Client: My target is DNA topoisomerase IV from Aequorivita, possibly a single domain of it: MKHLLFFALLNSFFSITAQENCEKFKNGTFKMSDPAINFACTIIRNDSIQVEKIDGTNQQSTYRVKWTSPCEYELQMIEGNPEGVAFYKDKALKVSIISTEEDNYTYEARIDGIEFVSTQTIYKVE

My starting design is a 64-residue minibinder: MGDIGAALYAIVDESGSLEAAEERVRELLRDVDENGDPDDPDTRAKKRFLESILRMVQAMRRAQ

Folding the sequences together gives this model.
Amino acid sequence: MKHLLFFALLNSFFSITAQENCEKFKNGTFKMSDPAINFACTIIRNDSIQVEKIDGTNQQSTYRVKWTSPCEYELQMIEGNPEGVAFYKDKALKVSIISTEEDNYTYEARIDGIEFVSTQTIYKVE
Amino acid sequence: MGDIGAALYAIVDESGSLEAAEERVRELLRDVDENGDPDDPDTRAKKRFLESILRMVQAMRRAQ
Repeated sequence: MKHLLFFALLNSFFSITAQENCEKFKNGTFKMSDPAINFACTIIRNDSIQVEKIDGTNQQSTYRVKWTSPCEYELQMIEGNPEGVAFYKDKALKVSIISTEEDNYTYEARIDGIEFVSTQTIYKVE
Repeated sequence: MGDIGAALYAIVDESGSLEAAEERVRELLRDVDENGDPDDPDTRAKKRFLESILRMVQAMRRAQ
């Protein structure tokens, strides 16, 4: 009982703070990079579609976007690598925004049943 | 998917199959284990990144 109340309080505090800042990141043009692996991409998102283009390449992916709460959304690849499109027919990448700043947010991304968490910071540029 | 997706699909495209991609990722992981500095945070991040890609490739293979 005490542990249930404690978890509820923690979630409520986190959700309140994240909710206020997440709305401005729902749509726009974003950049993310990871210099350790020489990676950069441009992300364009609107209410229903996210396009990701790897900078300096012809590699591009299109995802369906579904916001499931103020700071959580799901991505499902609908165009891009054929193996990816097939994989996402019955799965989604679940993204939780865990912190925000004026021009960026940090997220955790997971797929149910797969043992990993992808964490990245993405910057809104438009 | 960001950096994991980009690297995953690049490796799959270059390898020509999910089976070959899995072998390539395992080869990259062996290289990190043999030549990387385990006390270097960048080495640990690279290993975690490659392990995530391996999990994705394995899941995609099981879904075939």

How does it sit?

Consultant: All the structures and binding effects here are computed, not measured. The binder engages mainly through its N-terminus and helices 1 and 3. Its M1 rests on target L93 and F116, A6 on target F39 and I54, and Y9 on target M77, N81 and G84. In helix 3, M56, A59 and M60 gather around target F87.

Client: What does A to F at position 59 do?

Consultant: It is predicted to weaken binding. Binder A59 fits against target F87 and I114, whereas this candidate cannot be placed reliably. The ring may be too bulky there.

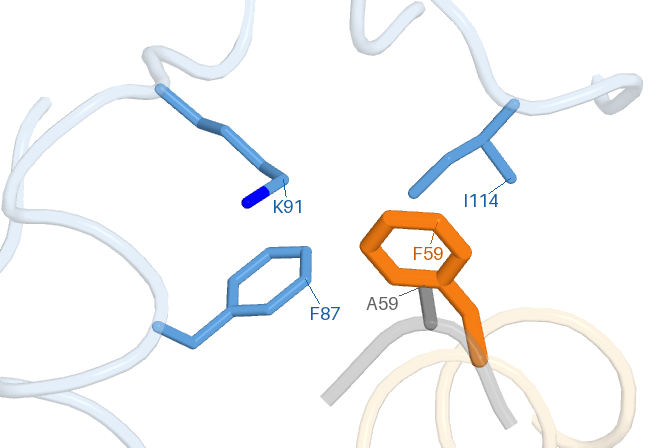
A to F at position 59 near target F87, K91 and I114, with the old side chain gray, the new one orange and target residues blue. Dashes in these pictures mark polar contacts in a single prediction; the text goes by what most predictions agree on, which may be fewer bonds.

Client: What about G to A at position 2, I to V at 4, Y to F at 9 and M to L at 56?

Consultant: Together they are predicted to be neutral. Binder position 2 loses its backbone hydrogen bond to target E52, V4 only grazes target S118, and L56 gives up methionine's contacts with target F87, I111 and F116. Binder F9 keeps tyrosine's partners. New contacts, including a hydrogen bond from binder D13 to target Q59, may compensate.

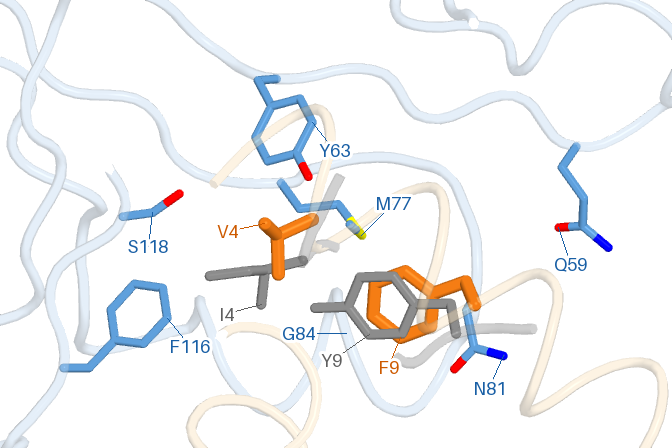
Y to F at position 9 and I to V at 4, with target M77, N81, G84 and S118.

Client: And M to Q at position 1, G to A at 2, D to G at 3 and R to Q at 55?

Consultant: That set is computed to be unfavorable. No dependable pose emerges. Removing binder M1's hydrophobic packing and D3's hydrogen bond to target Q120 could matter, but no single mutation can be blamed.

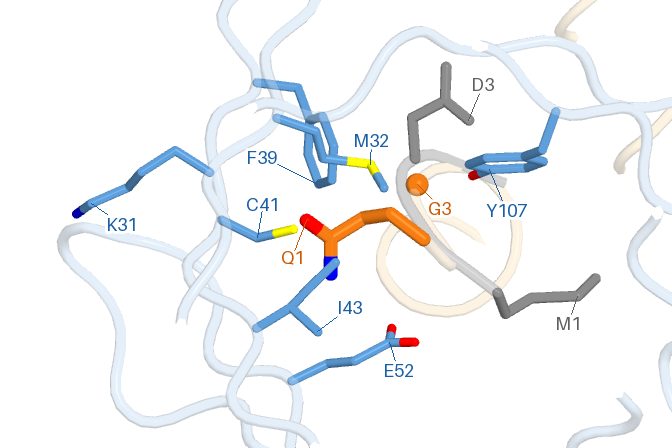
M to Q at position 1 and D to G at 3, laid onto the earlier pose near target F39 and E52.

Client: What about D to T at position 3 alone?

Consultant: It is predicted to be neutral, so the starting design remains the incumbent. Binder D3 touches target F39 and Q120 but lies near the like charge of target D34. Threonine instead meets target M32, C41 and I43, perhaps an even trade for the lost hydrogen bond.

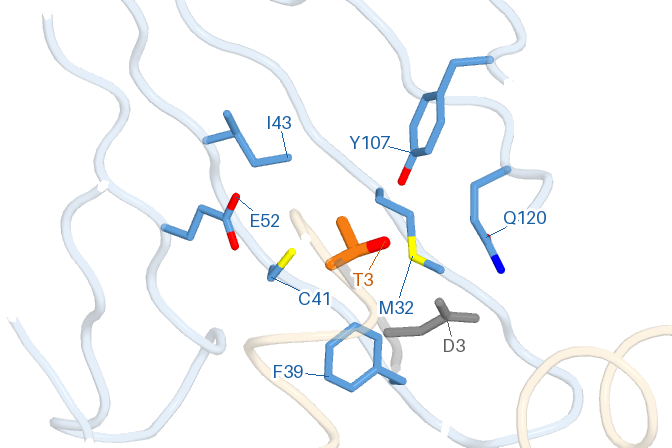
D to T at position 3, with target M32, F39, C41, I43 and Q120.

Client: How about A to L at position 6, A to G at 10, D to Y at 13 and R to I at 55?

Consultant: These are predicted to be deleterious, and the binder's placement becomes uncertain. Replacing binder D13 removes a hydrogen-bond partner of target N81, and glycine may loosen helix 1, but neither explanation is isolated.

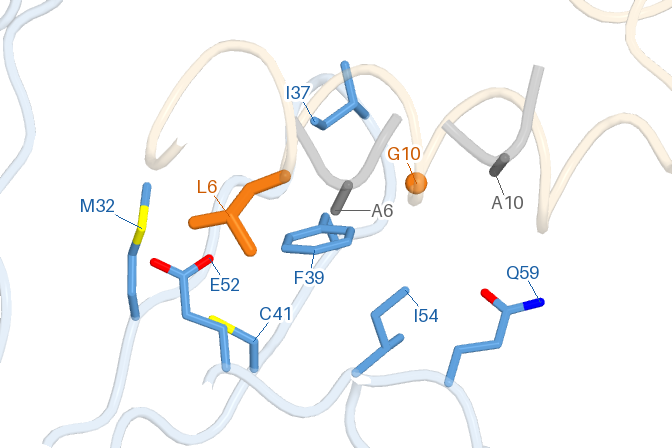
A to L at position 6 and A to G at 10, with target F39, I54 and Q59.

Client: And R to T at position 55?

Consultant: The mutation is predicted to be beneficial, and this candidate becomes the incumbent. Arginine only brushes target I114 and E115; threonine does likewise and also skims target F116. Such faint contacts do not explain the gain.

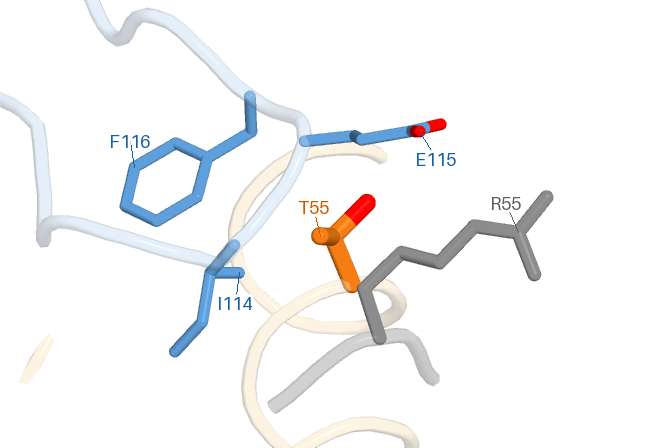
R to T at position 55, with target I114, E115 and F116.

Client: From there, what about M to F at position 1, Y to F at 9, L to W at 50 and T to Q at 55?

Consultant: The modelled interface improves, and all four carry forward. Binder F1 keeps methionine's contact with target L93, adding target Y63 and a backbone hydrogen bond to target E52. Binder W50 reaches target I37, where leucine had no stable partner, and Q55 hydrogen-bonds to the backbone of target E115. Binder F9 retains only target N81. Added aromatic packing may help, but the credit cannot be divided.

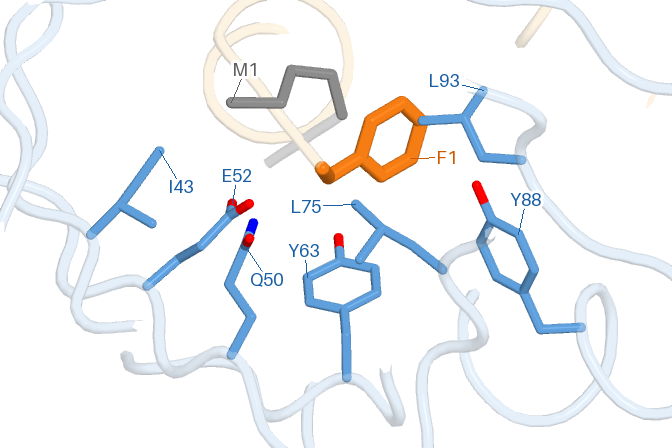
M to F at position 1, with target E52, Y63 and L93.

Client: What does D to L at position 3 do?

Consultant: It is predicted to strengthen binding and joins the incumbent. Leucine keeps aspartate's current partners, target M32 and F39, and adds target S33, D34 and A40, while its backbone hydrogen-bonds to target Q120. Since threonine is neutral in the starting design, broader nonpolar packing seems a likelier cause than charge removal alone.

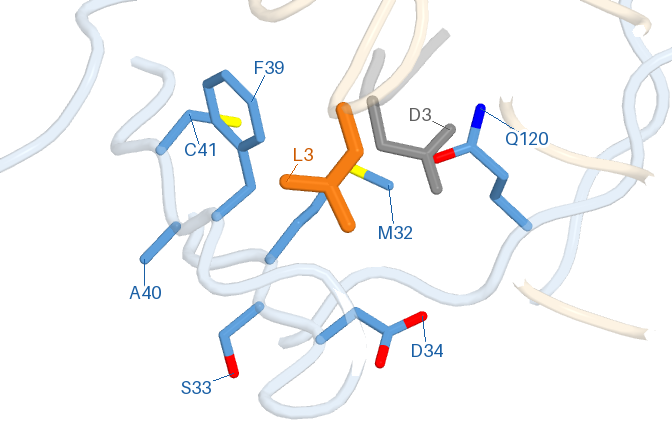
D to L at position 3, with target M32, D34, F39 and Q120.

Client: And F to L at position 1, A to L at 7, F to Q at 9 and V to S at 12?

Consultant: The modelled interface deteriorates sharply, and the binder sits differently. Its position 1 leaves target Y63, L93 and F116 for M32, I43 and E52. Binder Q9 abandons the patch around target N81 for the backbone of target T119, while positions 7 and 12 lose their hold on target F39 and N81. Several hydrophobic supports seem to go at once.

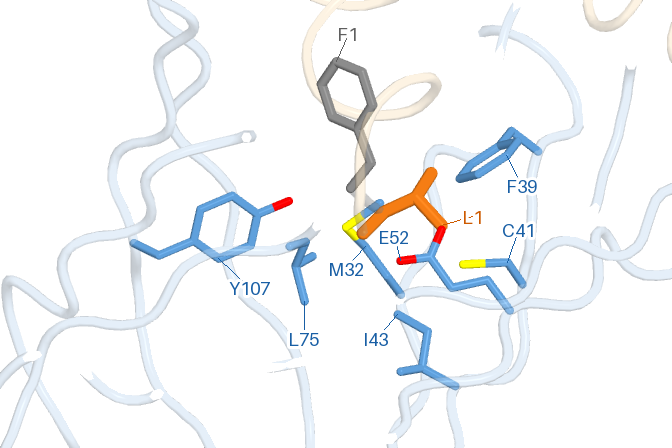
F to L at position 1, with target M32, I43 and E52.

Client: What about F to D at position 1 alone?

Consultant: This is computed to be unfavorable. Aspartate still touches target L93 and hydrogen-bonds to target S118, but loses the ring's contacts with target Y63 and F116. A charge probably suits these nonpolar surroundings poorly.

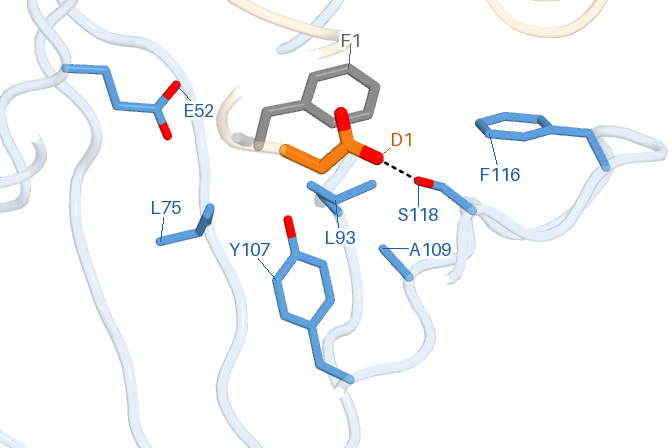
F to D at position 1, with target L93, F116 and S118.

Client: How about L to P at position 3, A to L at 6 and A to Q at 10?

Consultant: The trio is predicted to be beneficial and gives a new incumbent. Binder P3 leaves leucine's patch around target F39 for C41 and I43; proline is often tolerated at a helix's start. Binder L6 keeps alanine's contacts with target C41 and I54 and adds E52, K53, Q59 and Q60. Binder Q10 settles against target Q59, which alanine hardly reaches. Meanwhile, binder F1 shifts from target L93 toward F87 and I111. L6 also appears in an earlier unfavorable set, so its company seems to matter.

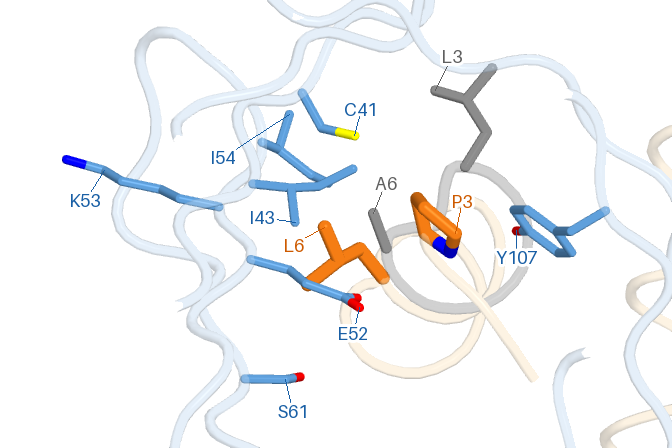
L to P at position 3 and A to L at 6, with target C41, I43, E52 and I54.

Client: And F to L at position 1, F to Y at 9, F to Y at 49 and M to I at 56?

Consultant: They are predicted to weaken binding greatly. Binder positions 9, 49 and 56 keep their partners, but position 1 moves from target F87, I111 and F116 to a patch including L75, L93 and Y107, and binder P3 slips off target C41 and I43. That N-terminal rearrangement is a plausible cause, though not an isolated one.

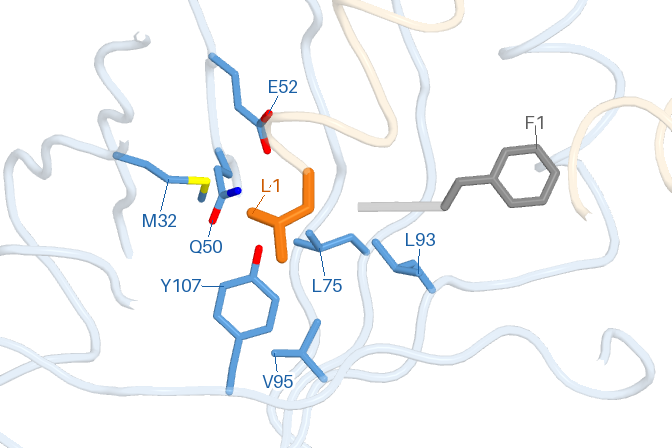
F to L at position 1, with the old binder laid onto the new pose near target L75, L93 and Y107.

Client: What does F to D at position 1 do in this incumbent?

Consultant: Here it is predicted to be strongly deleterious. Aspartate forfeits the ring's contacts and lands against target L75, L93 and Y107, near negatively charged target E52. Its hydrogen bond to Y107 probably cannot repay the lost packing and the repulsion.

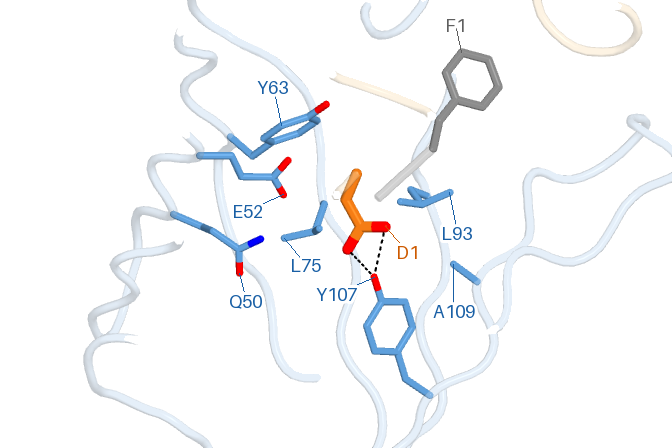
F to D at position 1, with target E52, L75, L93 and Y107.

Client: And G to L at position 36?

Consultant: Predicted binding is essentially unchanged, so the incumbent stays. Neither residue in this binder loop makes lasting contact with the target.

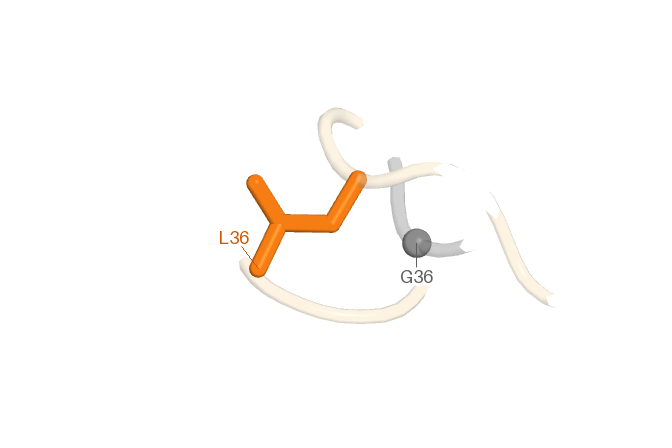
G to L at position 36, with no target residue close enough to draw.

Client: What about M to L at position 56 alone?

Consultant: The modelled interface deteriorates. Both side chains touch target F116, so the local contacts offer no explanation. Indirect effects may contribute, as binder F1 loses target F116 and binder L6 loses target C41 and Q59.

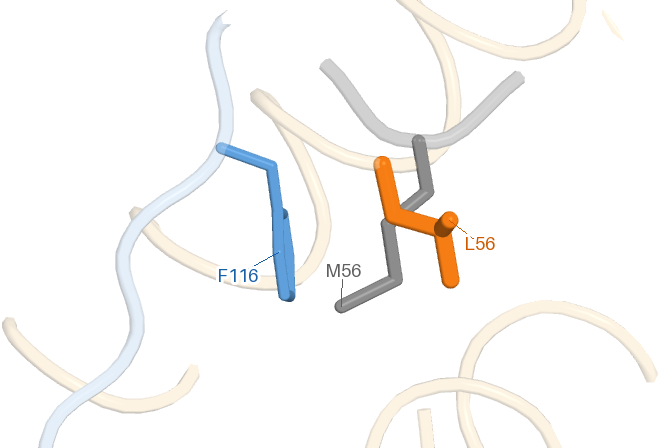
M to L at position 56, with target F116.

Client: How about K to A at position 46?

Consultant: It is computed to be highly unfavorable. Binder K46 lies against target I37, presumably using its long hydrocarbon stem, while alanine scarcely reaches it. Binder F1 also leaves target F87 and Y88, so the local loss may be only part of the cause.

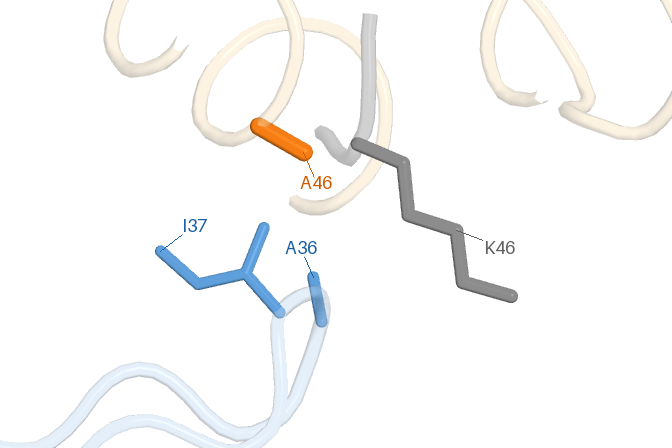
K to A at position 46, with target A36 and I37.

Client: And Q to D at position 10?

Consultant: That is predicted to be neutral and is not carried forward. Aspartate keeps glutamine's contact with target Q59 and adds a hydrogen bond to it, which may merely replace bonds to water.

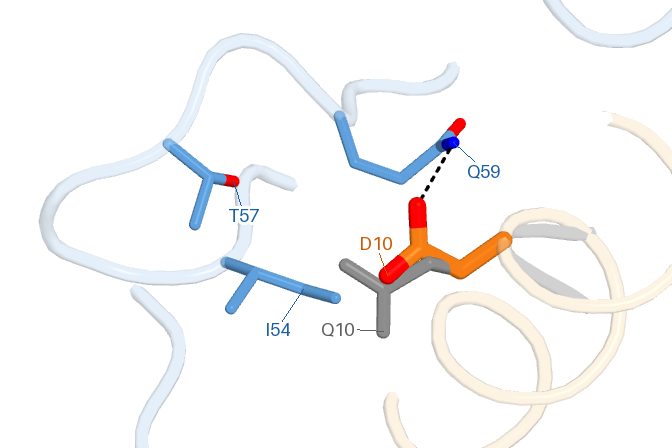
Q to D at position 10, with target I54, T57 and Q59.

Client: Which design is best overall?

Consultant: The incumbent, whose changes from the start are F1, P3, L6, F9, Q10, W50 and Q55. Its interface is confidently modelled, and it is predicted to bind far better than the starting design: FGPIGLALFQIVDESGSLEAAEERVRELLRDVDENGDPDDPDTRAKKRFWESILQMVQAMRRAQ

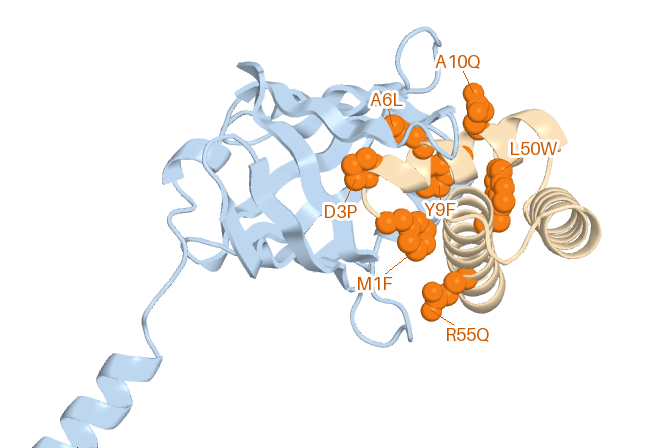
The final complex, with the target pale blue, the binder pale orange and side chains that differ from the start as orange spheres.

Client: So what does this target want from a binder?

Consultant: The predictions favor a hydrophobic N-terminal anchor: phenylalanine at position 1 against target F87, I111 and F116. At position 3 they favor a nonpolar residue, either leucine or proline, though proline's support comes only alongside binder L6 and Q10, which cover the region around target I54 and Q59. Binder F9, V12 and the hydrogen-bonding D13 surround target N81.

On helix 3, they favor keeping the long side chains of K46 against target I37 and M56 against target F116. Binder F49 and M60 add packing on target I37 and F87, respectively, and position 55 appears to suit an uncharged polar residue. They disfavor aspartate at position 1, phenylalanine at 59, alanine at 46 and, in the best design, leucine at 56. Both sets containing leucine at position 1 also fare badly, although its own share is unresolved.